The target is a DUF6455 domain-containing protein from Rhodobacterales.

Target sequence: MLGLSRLEKHAELVERMAETLGVDLTEEQMTARMTPEDLHETVLRCTTCLEEGACQQFLTLNHDRGADTAPGFCRNKALLEAMRPTDSEA

Starting binder sequence: KKKKRSKFSKRQMLRFFRRNIRWVFKNLSPDEFRFWAPRYKKTYKKRIKENEDDPVDEEEVIEEMDEEIEELEEELQ

The predicted pose of the binder on its target:
């Protein structure tokens, strides 16, 4: 199914994962470090993930403290981790 | 540790908003445009409202975002 509901769910998961990793996706979009094409591809890549349950558990467990790394199954792990602030940007 | 936010004027944010939704309009399906356009509006509206130091009228900028979406929706016909 084309799945606008899948787009919505995975757009939310991408946003929550970014927040958990300390990534401000809005800022990345505002600064043009993340183009609309990048965001769309990121969400589509997330829709190919078969570990939604594990993803939601990770997000719940790390909601308060955040996390330094994404789970190994995350199709957007490298992308999102590259967006994390460095010590000089903190 | 949180990265500090860039300071963009409300007009700069409107320009970024227009650029983003025009790309979506040109490159994605009409259904995808209808999905993304309101999400982009929500994102930029939030940042525009948070920018209290910029004297530009936030309601005027938000109206211009609505006009851009409406213009593009008319072109989908």
């Amino acid at each position: 199914m084309l799945g606008l509901s899948r787009l919505e769910k995975h757009a939310e998961l991408v946003e929550r994962m970014a927040e958990t990793l300390g990534v401000d996706l809005t800022e990345e979009q505002m600064t043009a470090r993340m183009t609309p094409e990048d965001l769309h591809e990121t969400v589509l890549r997330c829709t190919t993930c078969l570990e939604e349950g594990a993803c939601q558990q990770f997000l719940t467990l790390n909601h308060d403290r955040g996390a330094d790394t994404a789970p190994g199954f995350c199709r957007n792990k490298a992308l999102l981790e590259a967006m994390r602030p460095t010590d000089s940007e903190a | 540790k949180k990265k500090k936010r860039s300071k963009f004027s409300k007009r700069q944010m409107l320009r970024f908003f227009r650029r983003n939704i025009r790309w979506v309009f040109k490159n994605l399906s009409p259904d995808e445009f209808r999905f993304w356009a309101p999400r982009y509006k929500k994102t930029y509206k939030k940042r525009i409202k948070e920018n209290e130091d910029d004297p530009v009228d936030e309601e005027e900028v938000i109206e211009e975002m609505d006009e851009e979406i409406e213009e593009l929706e008319e072109e989908l016909q």

All structures and outcomes described here are computed predictions, not measurements, and real binding may differ.

## Trial 1: Position 47

The first mutation is R to L at position 47, in the binder's second helix, where the arginine lies against target T26 and M30 and forms a salt bridge with target E27. Compared with the starting design, which serves as the initial reference, the mutation appears detrimental to predicted binding.

Leucine keeps the T26 and M30 contacts but cannot pair with E27, and binder M13 also loses contact with M30. The missing charge pair is the likely cost. The mutation is dropped.

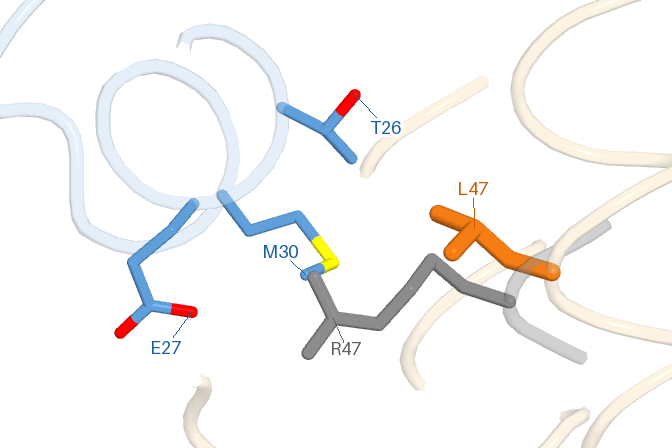
R to L at position 47 beside target T26, E27 and M30, with the old side chain in gray, the new one in orange and target residues in blue. These views use one predicted model apiece and draw its polar contacts as dashes; the text counts only contacts that most of the models share.

## Trial 2: Positions 8 and 28

This trial combines F to M at position 8 with L to R at position 28. Both are binder loop positions, with F8 resting on target M30 and L28 on target H40. If the binder takes on both mutations, its engagement with the target is expected to be impaired.

Binder M8 retains M30 and adds target T31, binder R28 stays against H40, and binder Y40 gains contact with target L39. These contacts do not explain the decline, and this trial alone cannot assign it to either mutation. Neither is kept.

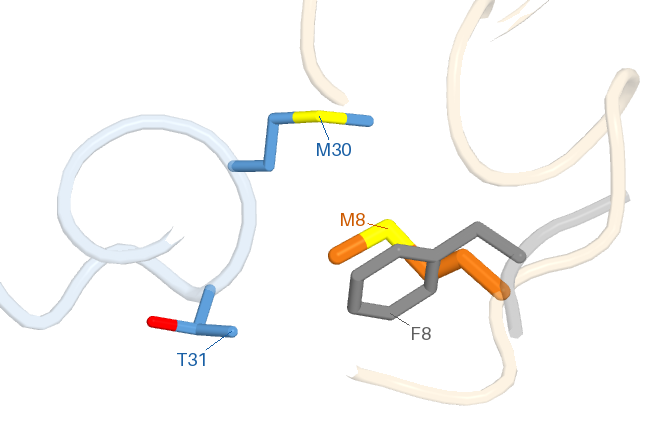
F to M at position 8, with target M30 and T31.

## Trial 3: Position 31

D to E at position 31 lengthens an acidic side chain in the binder's second helix that only grazes target L2 and L4. The variant is predicted to bind about as tightly as the reference.

The glutamate reaches target M1. With the charge unchanged, a contact at the very end of the target chain probably adds little. The binder keeps D31.

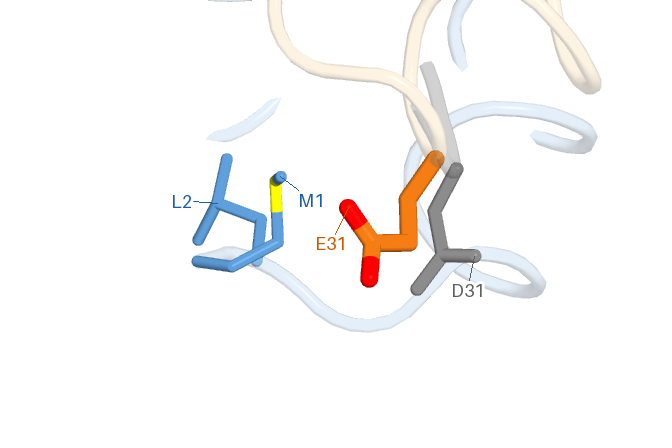
D to E at position 31, with target M1 and L2.

## Trial 4: Position 4

K to A at position 4 removes a charge from the binder's N-terminal loop, where the lysine has only marginal contact with target E27 and E89. Predicted binding is essentially flat.

Alanine still brushes E27, and neighboring binder K3 gains a hydrogen bond to the backbone of target M83. The K4 side chain seems to contribute little, but removing it brings no clear benefit, and the reference stands.

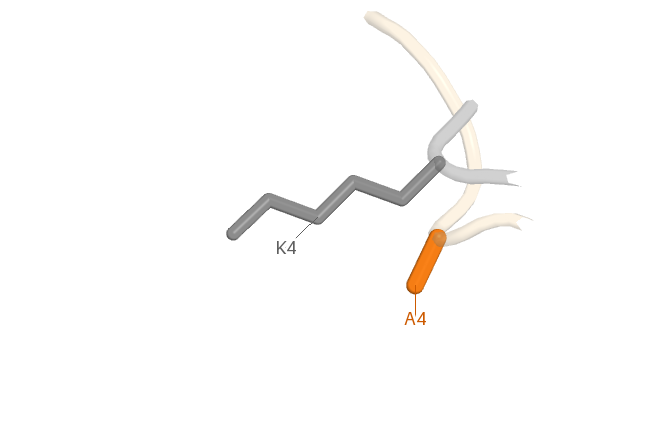
K to A at position 4, with no target residue near enough to be drawn.

## Trial 5: Position 47

R to F at position 47 puts an aromatic ring in place of the binder arginine that contacts target T26 and M30 and pairs with target E27. The mutation appears strongly detrimental to modelled binding.

Phenylalanine retains only T26. Like leucine, it gives up the salt bridge, but it also loses M30, which may account for the larger penalty. A rigid ring presumably cannot follow the path of the flexible arginine across this surface. The binder keeps R47.

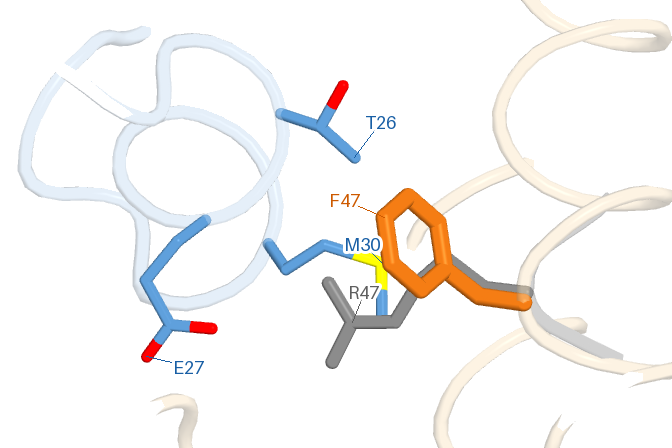
R to F at position 47, with target T26, E27 and M30.

## Trial 6: Position 16

F to Y at position 16 adds a hydroxyl to a ring in the binder's first helix that lightly touches target M30. With this mutation, engagement with the target is predicted to be impaired.

Tyrosine makes the same faint contact, so the contacts offer no explanation. One possibility is that the hydroxyl enters a nonpolar environment without a hydrogen-bonding partner. The mutation is not carried forward.

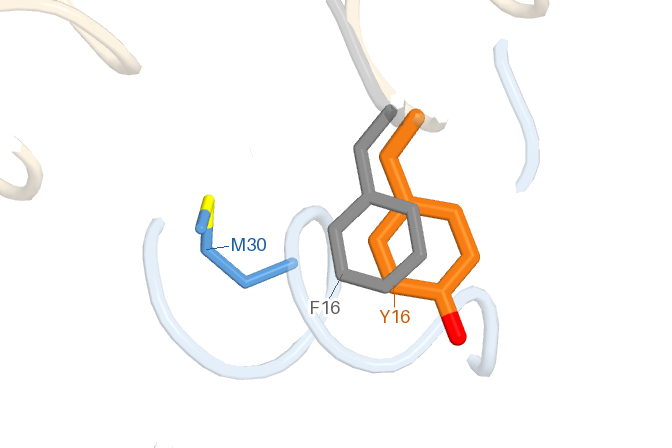
F to Y at position 16, with target M30.

## Trial 7: Position 5

R to S at position 5 shortens and neutralizes a binder loop residue at the fringe of target D24 and E27. The variant is expected to bind less tightly than the reference.

Serine has no persistent target contact, and the binder shifts its pose. Binder S6 loses its hydrogen bonds to target E27 and binder K3 leaves target P85, although binder R47 gains a salt bridge with D24. Despite its sparse contacts, R5 may help hold the loop over this acidic patch, and it is retained.

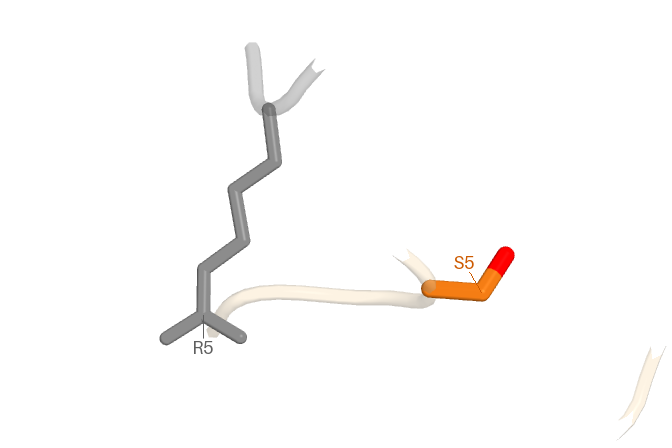
R to S at position 5, with the old binder superposed on the new pose and no target residue near enough to be drawn.

## Trial 8: Position 39

R to E at position 39 reverses a charge in the binder's second helix, where the arginine skims target E8, A11, E12 and E15. Predicted binding is down.

The glutamate makes no lasting contact with the target. A negative charge facing this row of target glutamates is probably repelled, since electrostatic effects do not require close packing. The reference is unchanged.

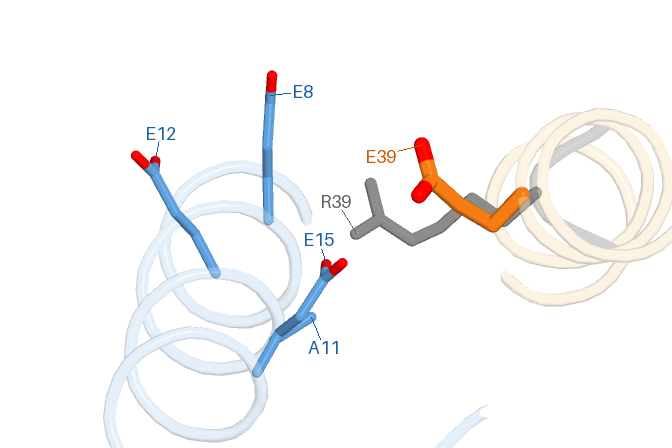
R to E at position 39, with target E8, A11, E12 and E15.

## Trial 9: Position 47

R to T at position 47 substitutes a short, polar, branched side chain for the binder arginine that spans target T26, E27 and M30. In the prediction, the mutation appears detrimental to binding.

Threonine holds only M30. Elsewhere, binder R5 picks up target T26, while binder K3 loses target P85. Leucine, phenylalanine and threonine all forfeit the E27 salt bridge and all fare worse, suggesting that this position needs a positive charge on a long side chain. R47 stays.

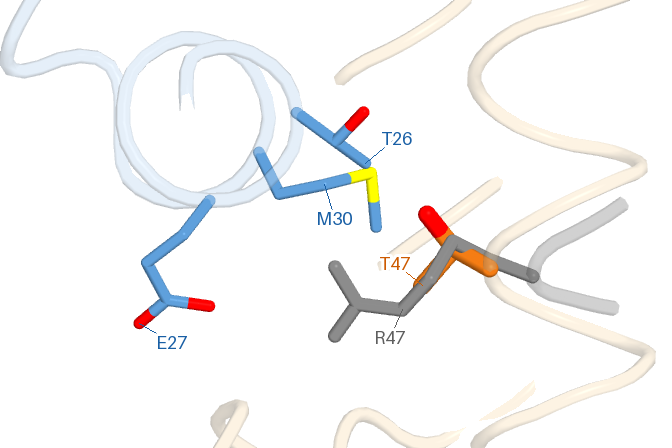
R to T at position 47, with target T26, E27 and M30.

## Trial 10: Position 2

K to M at position 2 replaces a lysine in the binder's N-terminal loop that has only a glancing contact with target A90. If the binder takes on this mutation, its engagement is expected to be preserved.

Methionine sits loosely near target P85, E89 and A90 without settling against any of them. The position seems too peripheral for its charge to matter much. The mutation is not adopted.

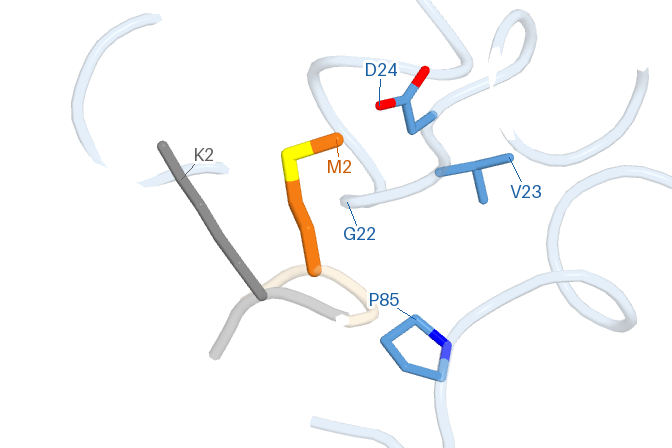
K to M at position 2, with target G22, V23, D24 and P85.

## Trial 11: Position 8

F to M at position 8 is now made alone, replacing the binder ring that rests on target M30. The variant is computed to bind about as tightly as the reference.

Methionine maintains the M30 contact, and binder R47 gains a salt bridge with target D24. Either hydrophobic side chain apparently serves here. By inference, the decline in trial 2 comes from L to R at position 28, alone or in combination with M8. The binder keeps F8.

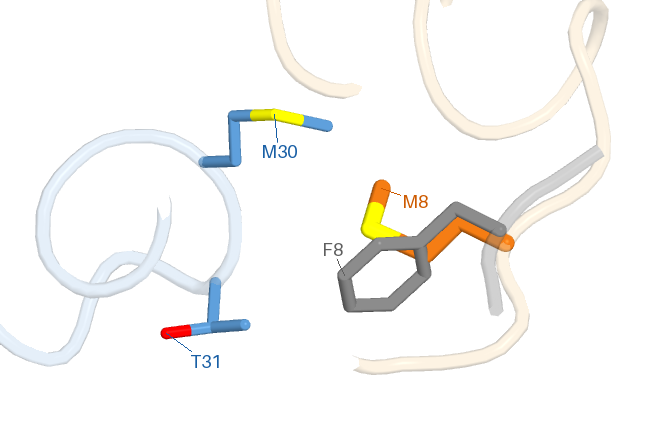
F to M at position 8 as a single mutation, with target M30 and T31.

## Trial 12: Position 35

F to I at position 35 exchanges an aromatic ring for a smaller, branched aliphatic group in the binder's second helix. The phenylalanine lies against target L7 and E8. Predicted binding is up.

Isoleucine contacts target L4 and E8. Binder E32 now meets target L7, and binder R39 gains contact with target A11 and a salt bridge with target E12, although binder W36 loses its hydrogen bond to target H40. The smaller side chain may let the binder helix seat more closely against the target's N-terminal helix. This variant becomes the reference.

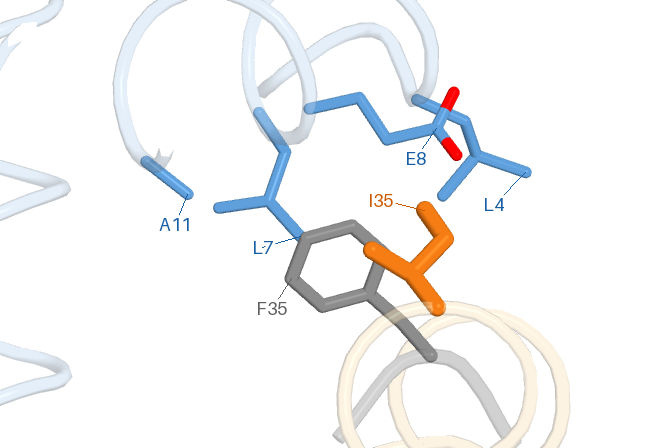
F to I at position 35, with target L4, L7, E8 and A11.

## Trial 13: Position 20

N to T at position 20 alters a residue in the binder's first helix that sits against target P36. The mutation appears inconsequential for predicted binding relative to the new reference.

Threonine keeps P36, and binder W36 adds a contact with target A11. Both small polar side chains seem to cover the proline about equally well. The mutation is not kept.

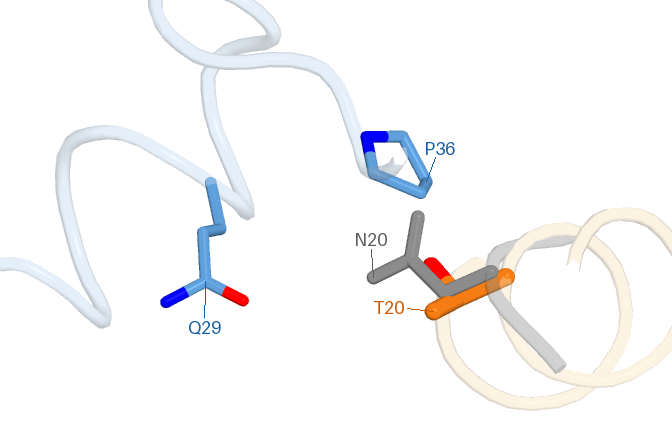
N to T at position 20, with target Q29 and P36.

## Trial 14: Positions 3 and 39

This trial pairs K to R at position 3 with R to W at position 39. In the binder's N-terminal loop, K3 forms a salt bridge with target E28, touches target P85 and lies near the like-charged target R33. In the second helix, R39 contacts target A11 and pairs with target E12 and E15. With both mutations, engagement is expected to be enhanced.

Binder R3 keeps E28 and P85, adds a salt bridge with target E89 and hydrogen bonds to the backbone of target M83. It also lies against R33 despite their shared charge. Binder W39 trades the arginine's contacts for one with target L39. Elsewhere, binder W36 gains target L7 and A11, binder K4 gains target A90, and binder T43 loses target T26.

Arginine's broader hydrogen-bonding reach and tryptophan's large nonpolar face are both plausible contributors, but their effects cannot be separated. Both mutations join I35 in the new reference.

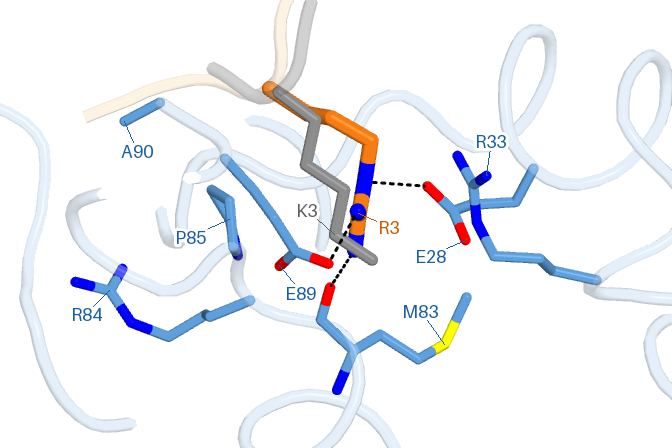
K to R at position 3, with target E28, R33, M83, R84, P85, E89 and A90.

## Trial 15: Position 40

Y to M at position 40 replaces a tyrosine in the binder's second helix that hydrogen bonds to target Q29. The variant is predicted to bind far less tightly than the reference.

Methionine finds no stable target contact. Binder F8 also loses target T31 and binder Y44 loses target T26, while binder W39 gains target A11. The tyrosine's bond to Q29 may anchor this part of the interface. The mutation is dropped.

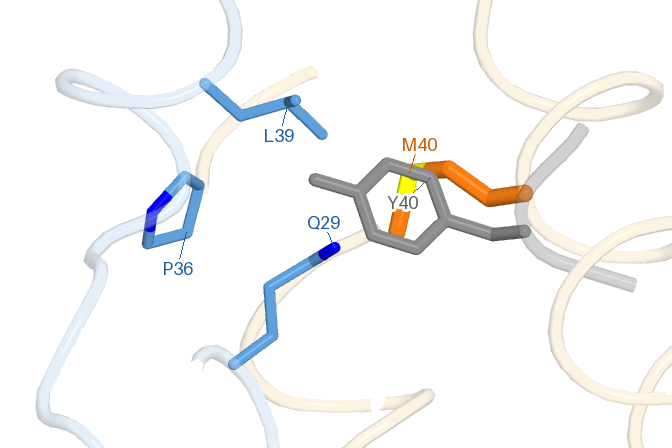
Y to M at position 40, with target Q29, P36 and L39.

## Trial 16: Position 40

Y to I at position 40 puts a compact, branched side chain in place of the same binder tyrosine, the hydrogen-bonding partner of target Q29. Predicted binding is sharply down.

Isoleucine likewise fails to engage the target steadily. Binder W39 again gains target A11, but binder W36 loses it, and binder K4 loses target A90. Hydrophobicity alone seems insufficient here, although these trials do not distinguish the role of the hydroxyl from that of the ring. Y40 stays.

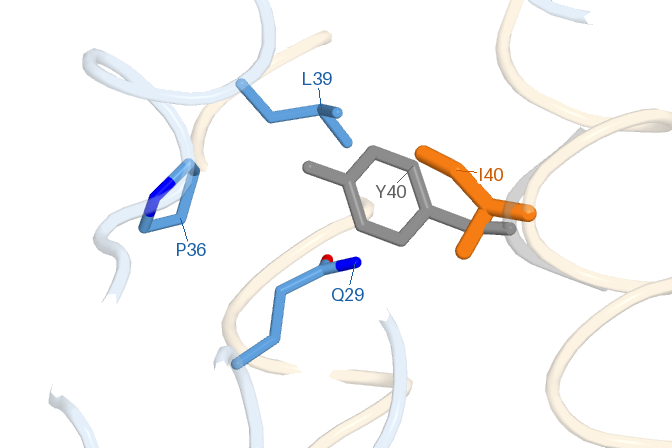
Y to I at position 40, with target Q29, P36 and L39.

## Trial 17: Position 20

N to H at position 20 introduces an imidazole ring into the binder's first helix, where the asparagine contacts target P36. The mutation appears beneficial to modelled binding.

Histidine keeps P36 and extends to target Q29. Binder Y40 now also lies against Q29 and binder W39 against target E15, while binder W36 loses target L7. The larger ring probably fills space beside Q29 that neither asparagine nor threonine covers. The mutation is carried forward.

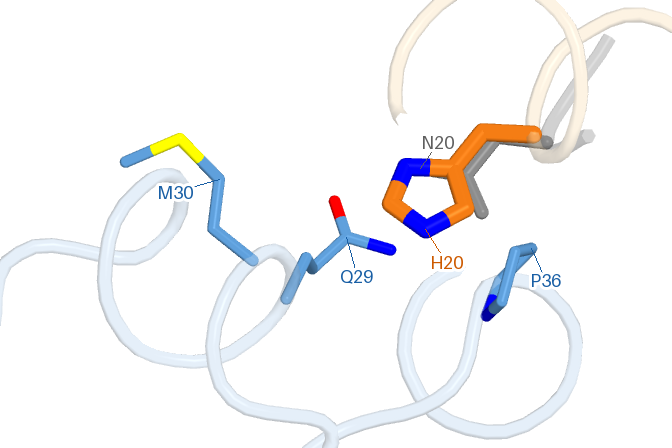
N to H at position 20, with target Q29, M30 and P36.

## The resulting design and what the target favors

The best design overall is the variant from trial 17. It carries K to R at position 3, N to H at position 20, F to I at position 35 and R to W at position 39. It is predicted to bind far better than the starting design, and its interface is modelled with confidence.

Final binder sequence: KKRKRSKFSKRQMLRFFRRHIRWVFKNLSPDEFRIWAPWYKKTYKKRIKENEDDPVDEEEVIEEMDEEIEELEEELQ

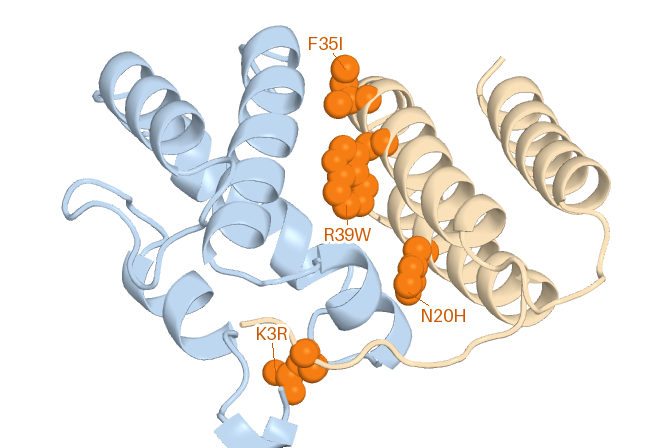
The whole final complex, with the target in pale blue, the binder in pale orange and the side chains that differ from the start as orange spheres.

The predictions favor an interface carried largely by the binder's second helix. They call for tyrosine at position 40 to hydrogen bond with target Q29, and arginine at position 47 to cross target T26 and M30 while pairing with target E27 and D24. Isoleucine is preferred to phenylalanine at position 35, facing the target's N-terminal helix. Binder W23, W36 and Y44 supply further aromatic packing in the model, but no trial tests them.

In the binder's first helix, histidine is favored at position 20, where it spans target Q29 and P36. Its N-terminal loop does better with arginine than serine at position 5, near target D24, and accepts phenylalanine or methionine at position 8. Binder R3 and W39 are supported only as a pair. Positions 2, 4 and 31 tolerate the substitutions tried.

The predictions most strongly disfavor methionine or isoleucine at binder position 40 and phenylalanine at position 47. They also argue against leucine or threonine at position 47, a negative charge at position 39, tyrosine at position 16 and, by inference, arginine at position 28.